# Mutating a nanobody against a TIGR01741 family protein

The target is a TIGR01741 family protein from Bacilli.

Target sequence: MKIIICIKNLGLYQKWNTKWKKLKKSSNILKSKMKLNYRGDNMIFEEKLSQMYNEIANEISGMIPVEWEKVYTIAYVDDEGGEVVFNYTKPGSDELNYYTYIPREYNVSEKVFYDLWTDLYRLFKKLRNAFKEDLEPWTSCEFDFTREGNLKVSFDYIDWIKLGFGPSGKENYYMYKKFGVLPETEYEMEEIREVEKYVKDQE

Starting nanobody, numbered sequentially rather than by an antibody scheme: QLQLVESGGGLVQAGGSMRLSCAASGFNNFYYPGWHRQAPGKQRELVAKIFGDSATLDDSVKGRFTISRDNTKNTVYLQMNSLKVEDTAVYYCAAVEQSGFYIREYWGQGTQVTVSS

Backbone model:
């Protein structure tokens, strides 16, 4: 089962250039967030989600030290931990820029970057925990947004742990399905085909 | 087996001090240790964390709380001074272990801190 939520006018706060040159502290850069309420007070759970979406978007925005146009994020979260990856595009280009290259490409502290990355993971964990309180907890979340503040959030309930793929199998499947990016080896391509078969069998 | 065990909580009068300890066992690297707290009916929130030699504290506790670590004992401390009633919460020690791109979280069972007026 896949849940898709679309939000417009996400309130983003960006201090990307100043932040990267002067950051000596944690990733707590979200001081001027805006909330979007589409319904009245009886929608408290949706208001909580909207606040968390703004926190996540602003955290990722603060990790990108250049102008960007689109951000594509996936988080895999379970009871013991998780992983979060994102790609971004620059204005005028569809070229994907993988988040792990940010410290080297822009000569920023790896320590600061991975501190922010750990905080990003914790924001997705917080989001999953909100589902555990009221709904079935998701296993992966796609979190895609634009500079203009348009957000698409997709939740998936695939049991990634039971699939037993290697560390890159989930990410190779995501990159292939989302962007058509082929993996480097035939072994990795076979992993993708196995995931496709598993996903089809769940339908 | 990786474990985090908190100690040092209890009852204290407003304006008083208390020191929490978190002992870690089984960790190869005691990464990103920190203290979080959860008051009744509220969400768990970060209080303080330490990464390398850099400490980060929540604005609500700056100037009153100090986080430190003793690498020889694999222990992290939270020194709490000038305690207020609003500091009443269950305090949790947390740390991570990173393997490749996977972040594995570890949490203690929590220790109650109650500040009376």
């Amino acid at each position: 089962m896949k849940i898709i939520i679309c939000i417009k006018n996400l309130g983003l706060y960006q201090k990307w250039n100043t932040k990267w040159k002067k950051l000596k502290k944690s990733s707590n850069i979200l001081k001027s967030k805006m909330k979007l309420n589409y319904r009245g007070d009886n929608m408290i759970f949706e208001e909580k989600l909207s606040q968390m979406y703004n926190e996540i978007a602003n955290e990722i925005s603060g990790m990108i030290p250049v102008e960007w146009e689109k951000v594509y994020t996936i988080a895999y979260v379970d009871d013991e931990g998780g992983e979060v990856v994102f790609n971004y595009t620059k204005p005028g280009s569809d070229e994907l820029n993988y988040y792990t290259y940010i410290p080297r490409e822009y000569n920023v502290s790896e320590k600061v970057f991975y501190d922010l990355w750990t905080d990003l993971y914790r924001l997705f964990k917080k989001l999953r925990n909100a589902f555990k309180e009221d709904l079935e907890p998701w296993t992966s979340c796609e979190f895609d947004f634009t500079r203009e503040g348009n957000l698409k959030v997709s939740f998936d309930y695939i049991d990634w742990i039971k699939l037993g793929f290697g560390p890159s199998g989930k990410e190779n499947y995501y990159m292939y399905k989302k962007f058509g990016v082929l993996p480097e080896t035939e072994y990795e391509m076979e992993e993708i085909r196995e995931v496709e078969k598993y996903v089809k069998d769940q339908e | 087996q990786l474990q985090l065990v908190e100690s040092g909580g209890g009852l204290v009068q407003a304006g008083g001090s208390m020191r929490l300890s978190c002992a870690a066992s089984g960790f190869n690297n005691f990464y990103y240790p920190g203290w979080h707290r959860q008051a009744p009916g509220k969400q768990r929130e970060l209080v303080a964390k330490i990464f390398g030699d850099s400490a980060t504290l929540d604005d609500s506790v700056k100037g009153r709380f100090t986080i430190s670590r003793d690498n020889t004992k694999n222990t992290v401390y939270l020194q709490m001074n000038s305690l207020k009633v609003e500091d009443t919460a269950v305090y949790y020690c947390a740390a991570v272990e990173q393997s490749g791109f996977y972040i594995r979280e570890y949490w203690g069972q929590g220790t109650q801190v109650t500040v009376s007026s």

Every structure described here, and every gain, loss or tie in binding, is computed rather than measured.

## CDR1, CDR2 and the helix around target Asp115

The first candidate carries p.Tyr32Ala in CDR1, and the model reports essentially unaltered binding. Binder Tyr32 lies against target Asp115 and Thr118 and hydrogen-bonds to the Asp115 backbone. Alanine gives up those contacts and only grazes target Arg122, which suggests that the ring contributes little overall. The starting nanobody remains the working design, the one on which each candidate is built and against which it is judged.

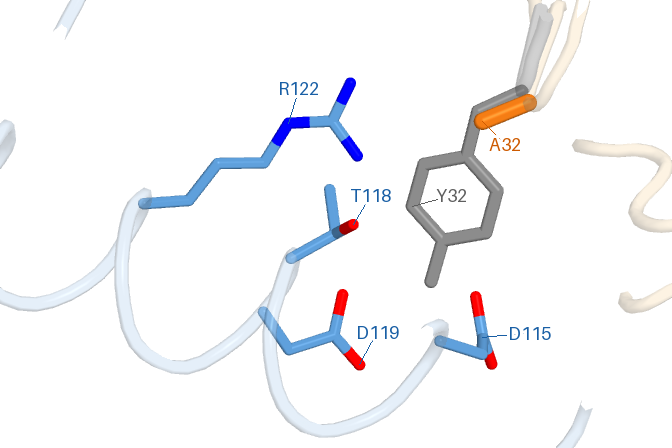
The p.Tyr32Ala site, with the old side chain in gray, the new one in orange, and target Asp115, Thr118, Asp119 and Arg122 in blue. The close-ups each come from a single predicted structure, whose polar contacts are dashed; the text counts only contacts that most of the models share.

Against the working design, p.Ser54Pro in CDR2 likely ties on binding. Proline restricts a loop's backbone, but neither it nor serine keeps up any contact with the target here. Binder Phe51 slips off target Lys111 at no evident cost, and the mutation is set aside.

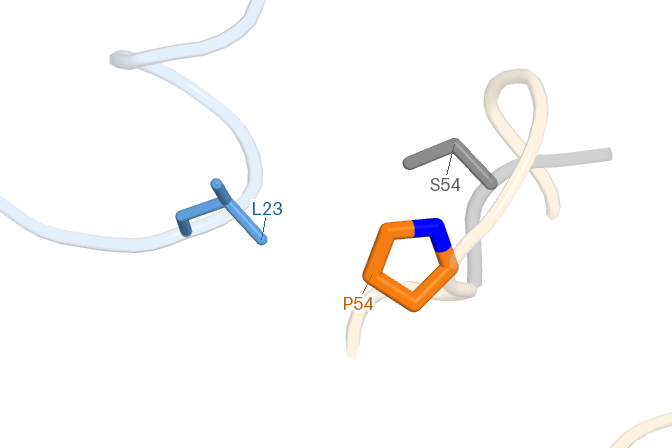
The p.Ser54Pro site and target Leu23, with the old binder laid onto the new pose.

Pairing p.Lys49Thr in CDR2 with p.Gln98Trp in CDR3 brings no real predicted change from the working design. Threonine forfeits the lysine's salt bridges to target Asp115 and Asp119, while tryptophan keeps the glutamine's contact with target Trp117 and also reaches Tyr114. The added aromatic packing may offset the lost charge pairs, or both changes may matter little. Neither is kept.

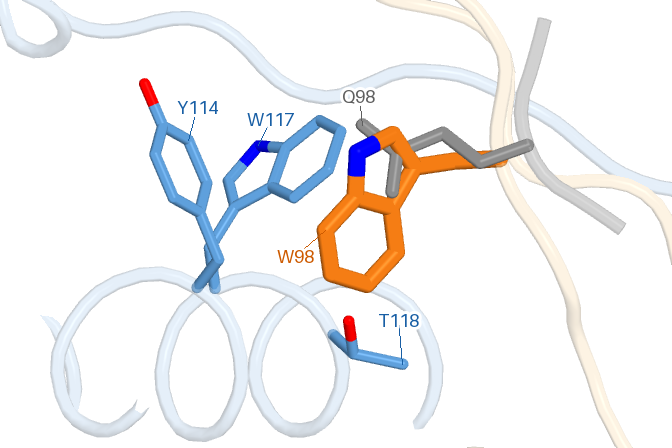
The p.Gln98Trp site with target Tyr114, Trp117 and Thr118.

## The CDR3 and CDR2 contact surfaces

For p.Ile103Ser in CDR3, the predicted verdict on binding is strongly unfavorable. Binder Ile103 forms a backbone-to-backbone hydrogen bond with target Gly82 and rests its side chain against target Trp117 and Tyr121. With serine, the model finds no reliable placement for the nanobody. Serine has the same backbone groups, so the likely cause is the loss of hydrophobic bulk against the two rings. Ile103 stays.

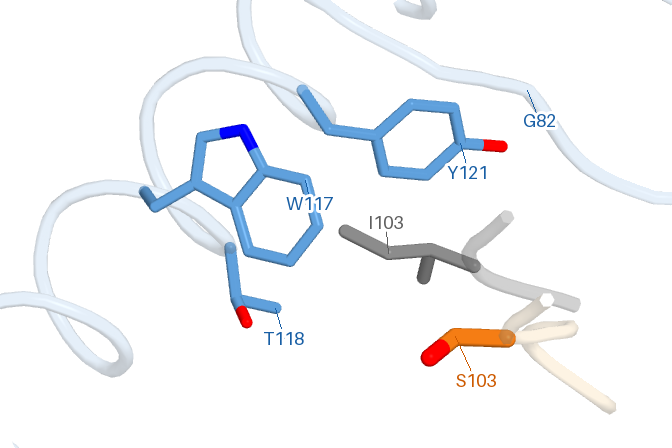
The p.Ile103Ser variant laid onto the earlier design's pose, with target Gly82, Trp117, Thr118 and Tyr121.

As for p.Lys49Tyr with p.Gln98Leu, the nanobody is expected to bind about as well as before. Tyrosine trades the salt bridges to target Asp115 and Asp119 for contact with Arg122, and leucine still meets target Trp117. The nanobody also shifts, bringing its Tyr31 against target Asp115 and Thr118. That rearrangement may compensate for the missing lysine, but the working design stays as it is.

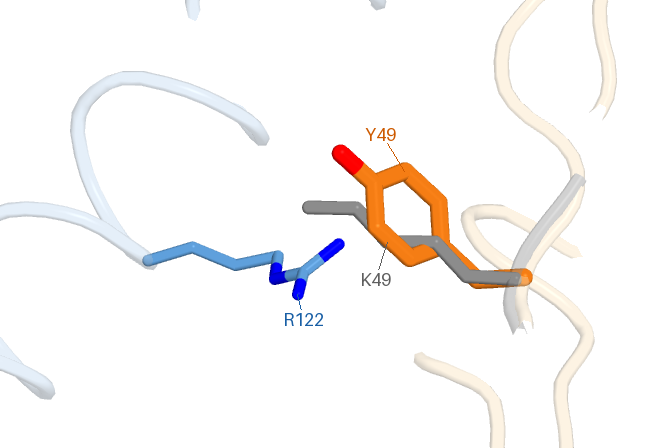
The p.Lys49Tyr site and target Arg122, with the old binder laid onto the new pose.

Next comes p.Gly52Asp in CDR2, and predicted binding improves. Glycine only brushes target Lys111, whereas aspartate supplies a carboxylate that forms a salt bridge with it. Elsewhere, binder Gln43 gains a hydrogen bond to target Glu133, and binder Phe101 settles against target Tyr98. Giving the lysine an opposite charge to pair with is the simplest explanation, and Asp52 joins the working design.

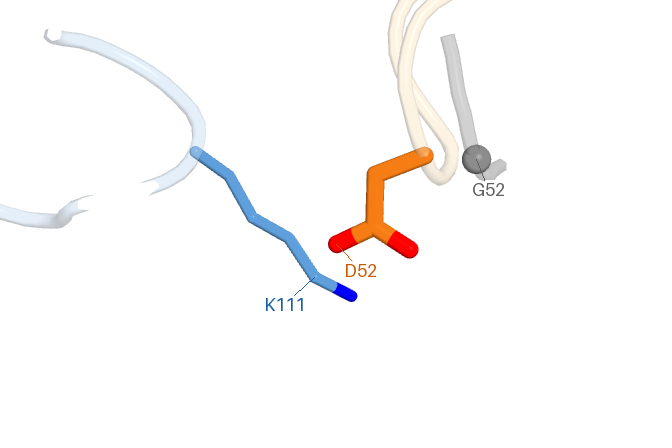
The p.Gly52Asp site with target Lys111.

For p.Gly100Tyr in CDR3, the model reports severely impaired binding. Binder Gly100 makes only glancing contact with target Trp117, and the tyrosine variant has no dependable bound arrangement, so contacts do not explain the loss. Glycine can adopt backbone angles that strain other residues, and the loop may rely on that freedom. The glycine is retained.

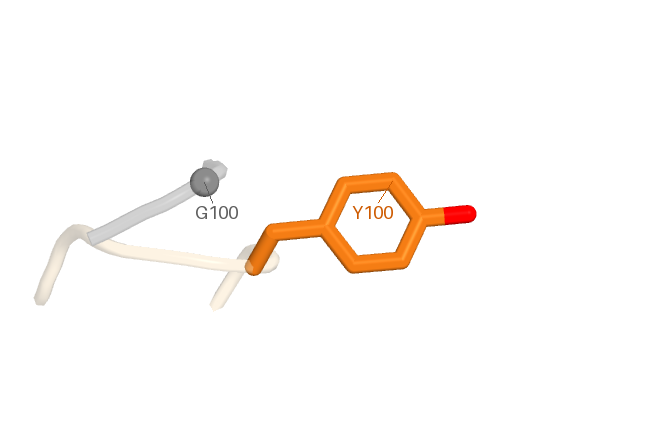
The p.Gly100Tyr site, with no target residue close enough to be drawn.

## Aromatic side chains in the binding loops

Compared with the working design, p.Tyr32Phe is a probable tie on binding. Phenylalanine, which lacks the hydroxyl, still lies against target Tyr114 and Asp115 but loses the hydrogen bond to the Asp115 backbone and the contact with Thr118. As with alanine, that hydrogen bond appears dispensable. The mutation is not adopted.

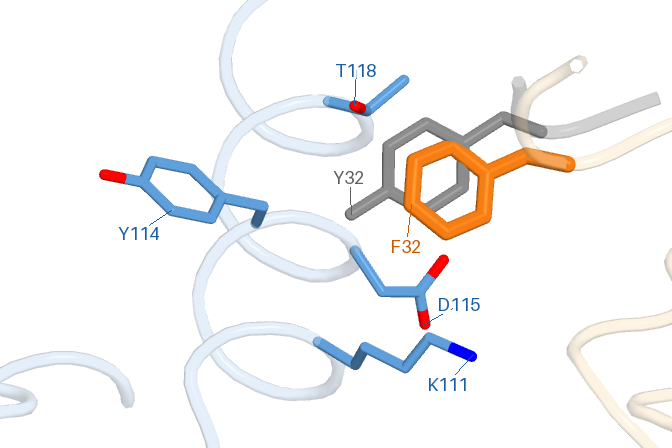
The p.Tyr32Phe site with target Lys111, Tyr114, Asp115 and Thr118.

The candidate combining p.Asn29Asp in CDR1 and p.Phe101Lys in CDR3 is a predicted improvement on the working design. Binder position 29 has no lasting contact with the target in either form. At position 101, a ring resting on target Glu83 and Tyr98 gives way to a lysine that forms a salt bridge with target Glu171. A long, positively charged side chain plausibly suits this acidic neighborhood, although neither mutation is tested alone and so neither can take the credit. Both are carried forward.

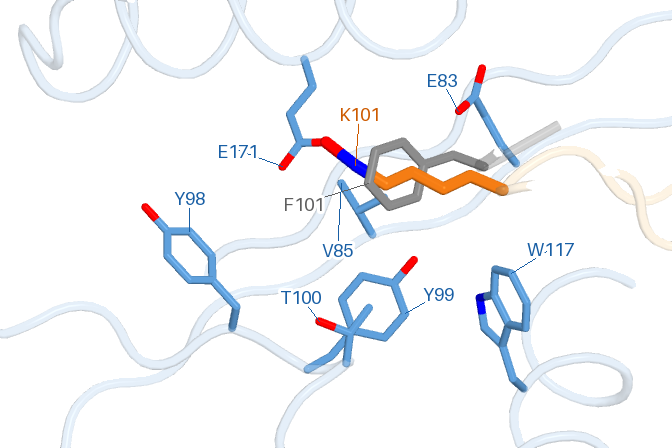
The p.Phe101Lys site with nearby target residues, including Glu83, Tyr98 and Glu171.

Looking at p.Lys49Ala together with p.Phe51Met in CDR2, the computed binding verdict is unfavorable. Alanine cannot replace the salt bridges to target Asp115 and Asp119, and methionine keeps the phenylalanine's contact with target Asp115 but not with Lys111. The nanobody moves, leaving its Asp52 near the like charge of target Asp115. Earlier candidates tolerate losing binder Lys49, so the harm may come from the lost ring or from the combination. Both mutations are dropped.

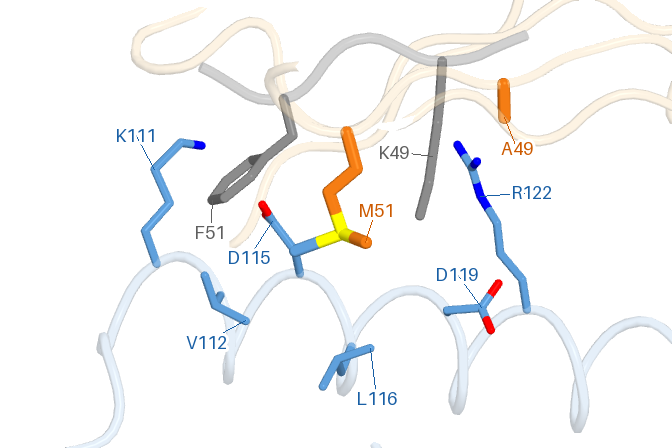
The p.Phe51Met and p.Lys49Ala sites with target residues including Lys111, Asp115, Asp119 and Arg122.

With p.Phe51Tyr, the modelled nanobody ends up binding much as before. The ring stays against target Lys111 but leaves Asp115. Further away, binder Lys101 gains a hydrogen bond to target Tyr98, while binder Gln43 loses its bond to target Glu133. The added hydroxyl finds no hydrogen-bond partner on the target, which may be why it brings no benefit. Phe51 remains.

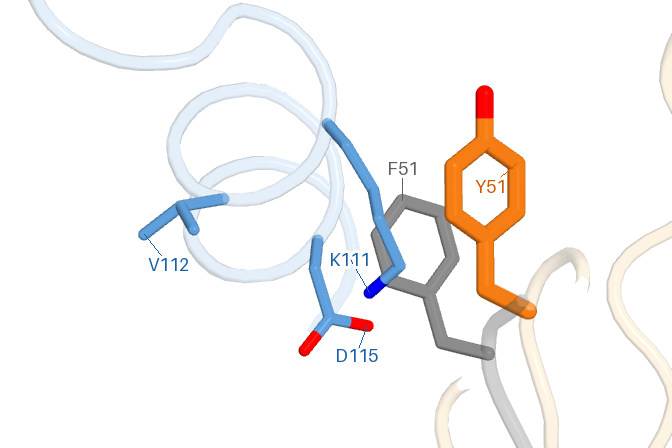
The p.Phe51Tyr site with target Lys111, Val112 and Asp115.

## The patch around target Thr118 and Tyr121

The next mutation is p.Val96Leu in CDR3, and computed binding improves. Valine reaches only target Thr118, while leucine, one carbon longer, also meets Tyr121 and Arg122 on the next turn of that helix. Fuller nonpolar packing probably accounts for the gain, even though binder Lys49 now sits near the like charge of target Arg122. Leu96 enters the working design.

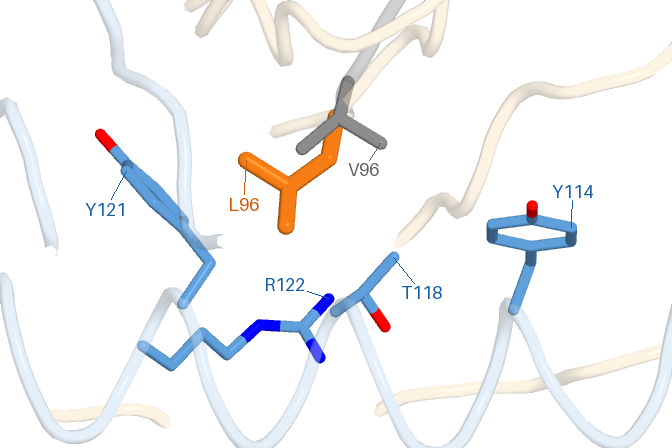
The p.Val96Leu site with target Tyr114, Thr118, Tyr121 and Arg122.

The model's output for p.Lys49Asn with p.Ile103Val is greatly impaired binding. Asparagine exchanges the lysine's salt bridges for hydrogen bonds to target Lys111 and Asp115. Valine preserves the backbone bond to target Gly82 and the contacts with Trp117 and Tyr121, but falls short of Thr118. Binder Tyr32 also loses target Thr118, and binder Gln98 loses target Trp117. Looser packing and weaker charge pairing could both contribute, and this candidate cannot separate them. It is discarded.

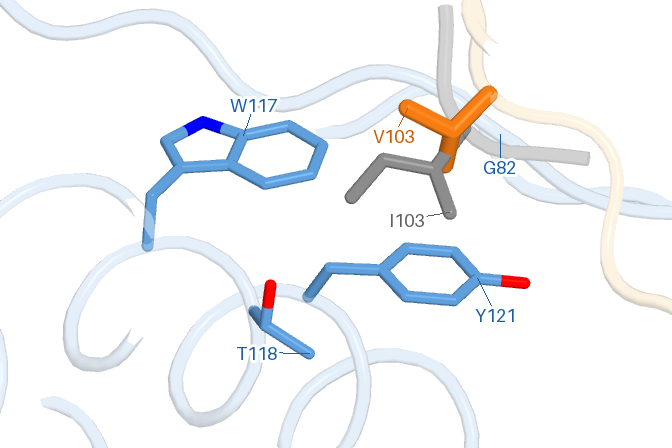
The p.Ile103Val site with target Gly82, Trp117, Thr118 and Tyr121.

Set against the working design, p.Phe51His with p.Leu96Asp likely loses on binding. Histidine hydrogen-bonds to target Asp115 but gives up Lys111 and Val112, and binder Lys49 loses its bridge to that aspartate. Binder Asp96 forms a salt bridge with target Arg122 while losing touch with Tyr121. The new polar contacts seem not to repay the lost packing, perhaps because polar groups must shed water to enter an interface. Neither mutation is kept.

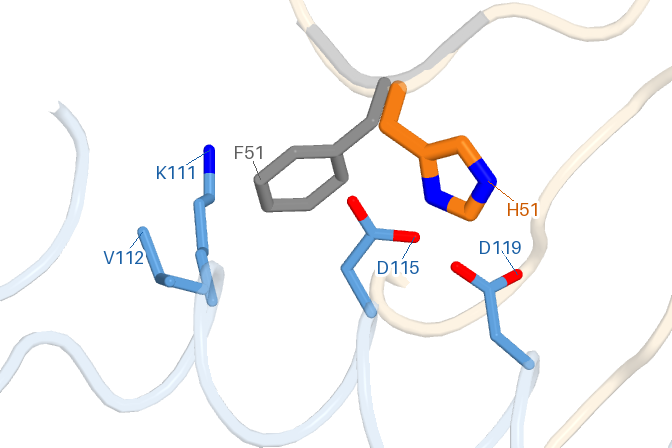
The p.Phe51His site with target Lys111, Val112, Asp115 and Asp119.

## Where the loops meet target Tyr114 and Trp117

The p.Tyr32Lys candidate is a predicted regression from the working design. Tyrosine spans target Tyr114, Asp115 and Thr118, whereas lysine touches only Thr118 and forms no salt bridge with the nearby aspartates. Binder Gln98 also parts from target Tyr114. Since alanine is tolerated here in the starting design, an unpaired charge is a likelier cause than the missing ring. The working design is unchanged.

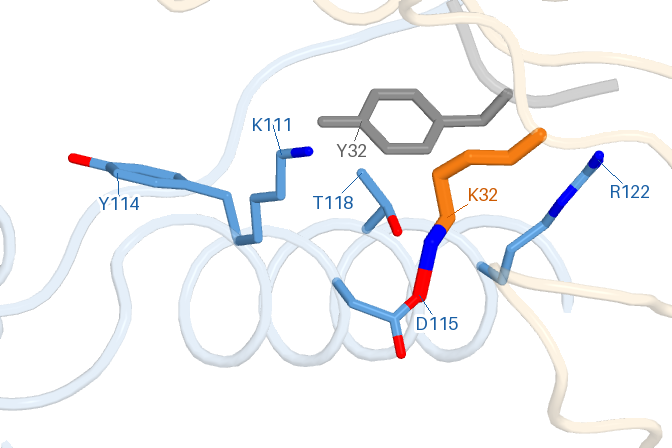
The p.Tyr32Lys site with target Lys111, Tyr114, Asp115, Thr118 and Arg122.

Turning to p.Ile103Asn, the modelled verdict on binding is sharply unfavorable. In the working design, isoleucine nestles against target Trp117, Thr118 and Tyr121, but the asparagine variant cannot be placed with any certainty. Asparagine is closer to isoleucine in size than serine is, so the two results together suggest that this patch needs nonpolar character. Ile103 is kept.

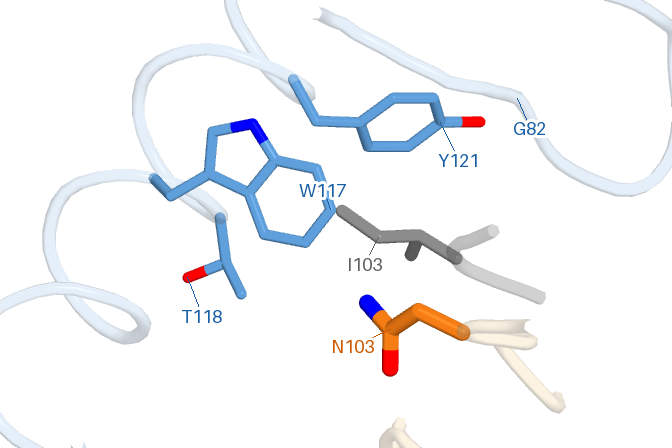
The p.Ile103Asn variant laid onto the earlier design's pose, with target Gly82, Trp117, Thr118 and Tyr121.

As for p.Tyr32Val, the nanobody is predicted to bind better. Valine keeps only the contact with target Tyr114, but its neighbors gain: binder Phe30 and Phe51 both close in on that tyrosine, and Phe30 adds a backbone hydrogen bond to it. A compact, branched side chain may leave room for this cluster while offering more nonpolar surface than alanine, whose tie comes from an earlier design. A mutation's benefit can thus lie in the contacts it allows other residues to make. Val32 is carried forward.

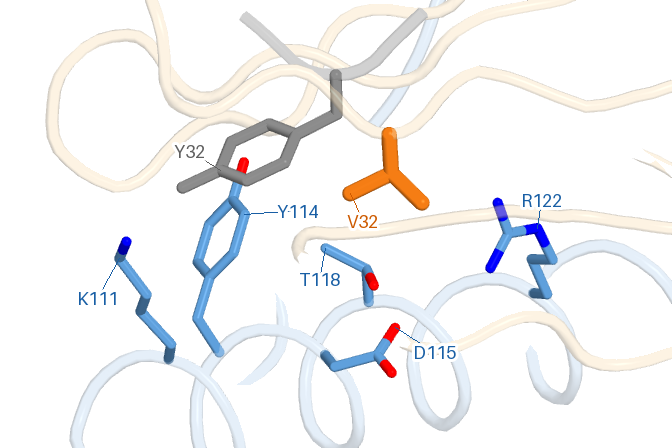
The p.Tyr32Val site with target Lys111, Tyr114, Asp115, Thr118 and Arg122.

When p.Val32Asp is combined with p.Asp52Asn, predicted binding worsens greatly. Binder Asp32 leaves target Tyr114 and forms a salt bridge with Arg122, but lies close to the negative charge of target Asp119. The neutral Asn52 of the binder cannot keep the salt bridge to target Lys111. The nanobody shifts, its Phe30 loses target Tyr114, and its Lys49 loses the bridge to target Asp115. Each mutation removes a previously favored residue, so either or both may be responsible. Neither is adopted.

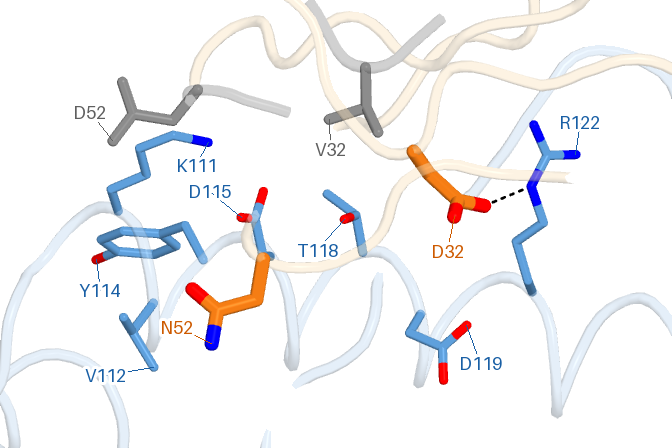
The p.Val32Asp and p.Asp52Asn sites with target residues including Lys111, Tyr114, Asp119 and Arg122.

## The whole interface

The best design overall carries p.Asn29Asp, p.Tyr32Val, p.Gly52Asp, p.Val96Leu and p.Phe101Lys. It is predicted to bind far better than the starting nanobody, and its interface is modelled with confidence.

Final sequence: QLQLVESGGGLVQAGGSMRLSCAASGFNDFYVPGWHRQAPGKQRELVAKIFDDSATLDDSVKGRFTISRDNTKNTVYLQMNSLKVEDTAVYYCAALEQSGKYIREYWGQGTQVTVSS

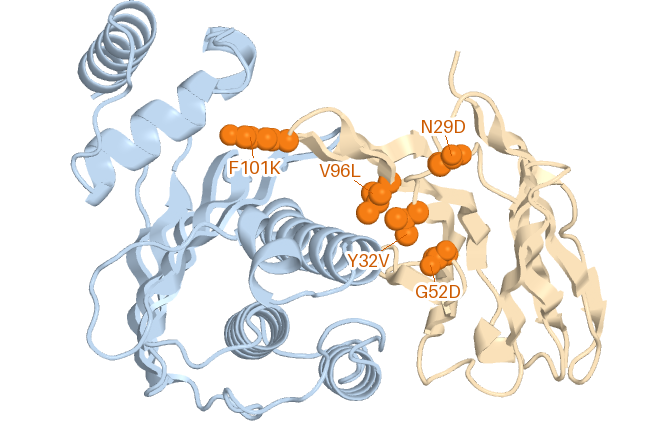
The final complex, with the target in pale blue, the binder in pale orange and the side chains that differ from the start as orange spheres.

The predictions favor a binder that covers the target's helical face with well-fitted nonpolar side chains. Binder Ile103 and Leu96 together cover target Trp117, Thr118 and Tyr121, while a compact Val32 joins binder Phe30 and Phe51 around target Tyr114. Position 51 accepts either phenylalanine or tyrosine.

Around this core, the predictions favor complementary charges: binder Asp52 for target Lys111 and, less certainly, binder Lys101 for target Glu171. Binder Lys49 pairs with target Asp115 and Asp119, though its worth is never isolated. Binder Tyr102, Arg104 and Glu105 engage the target's Asp78 to Glu83 segment, but no candidate tests them.

The changes to avoid, on these predictions, are polar residues at binder position 103, a bulky replacement for Gly100 and a charge at position 32. Paired mutations also cast doubt on shortening Ile103, placing an acid at position 96 and neutralizing Asp52. A new salt bridge is not enough in itself: both candidates that trade a nonpolar residue for an aspartate facing target Arg122 are predicted to bind worse.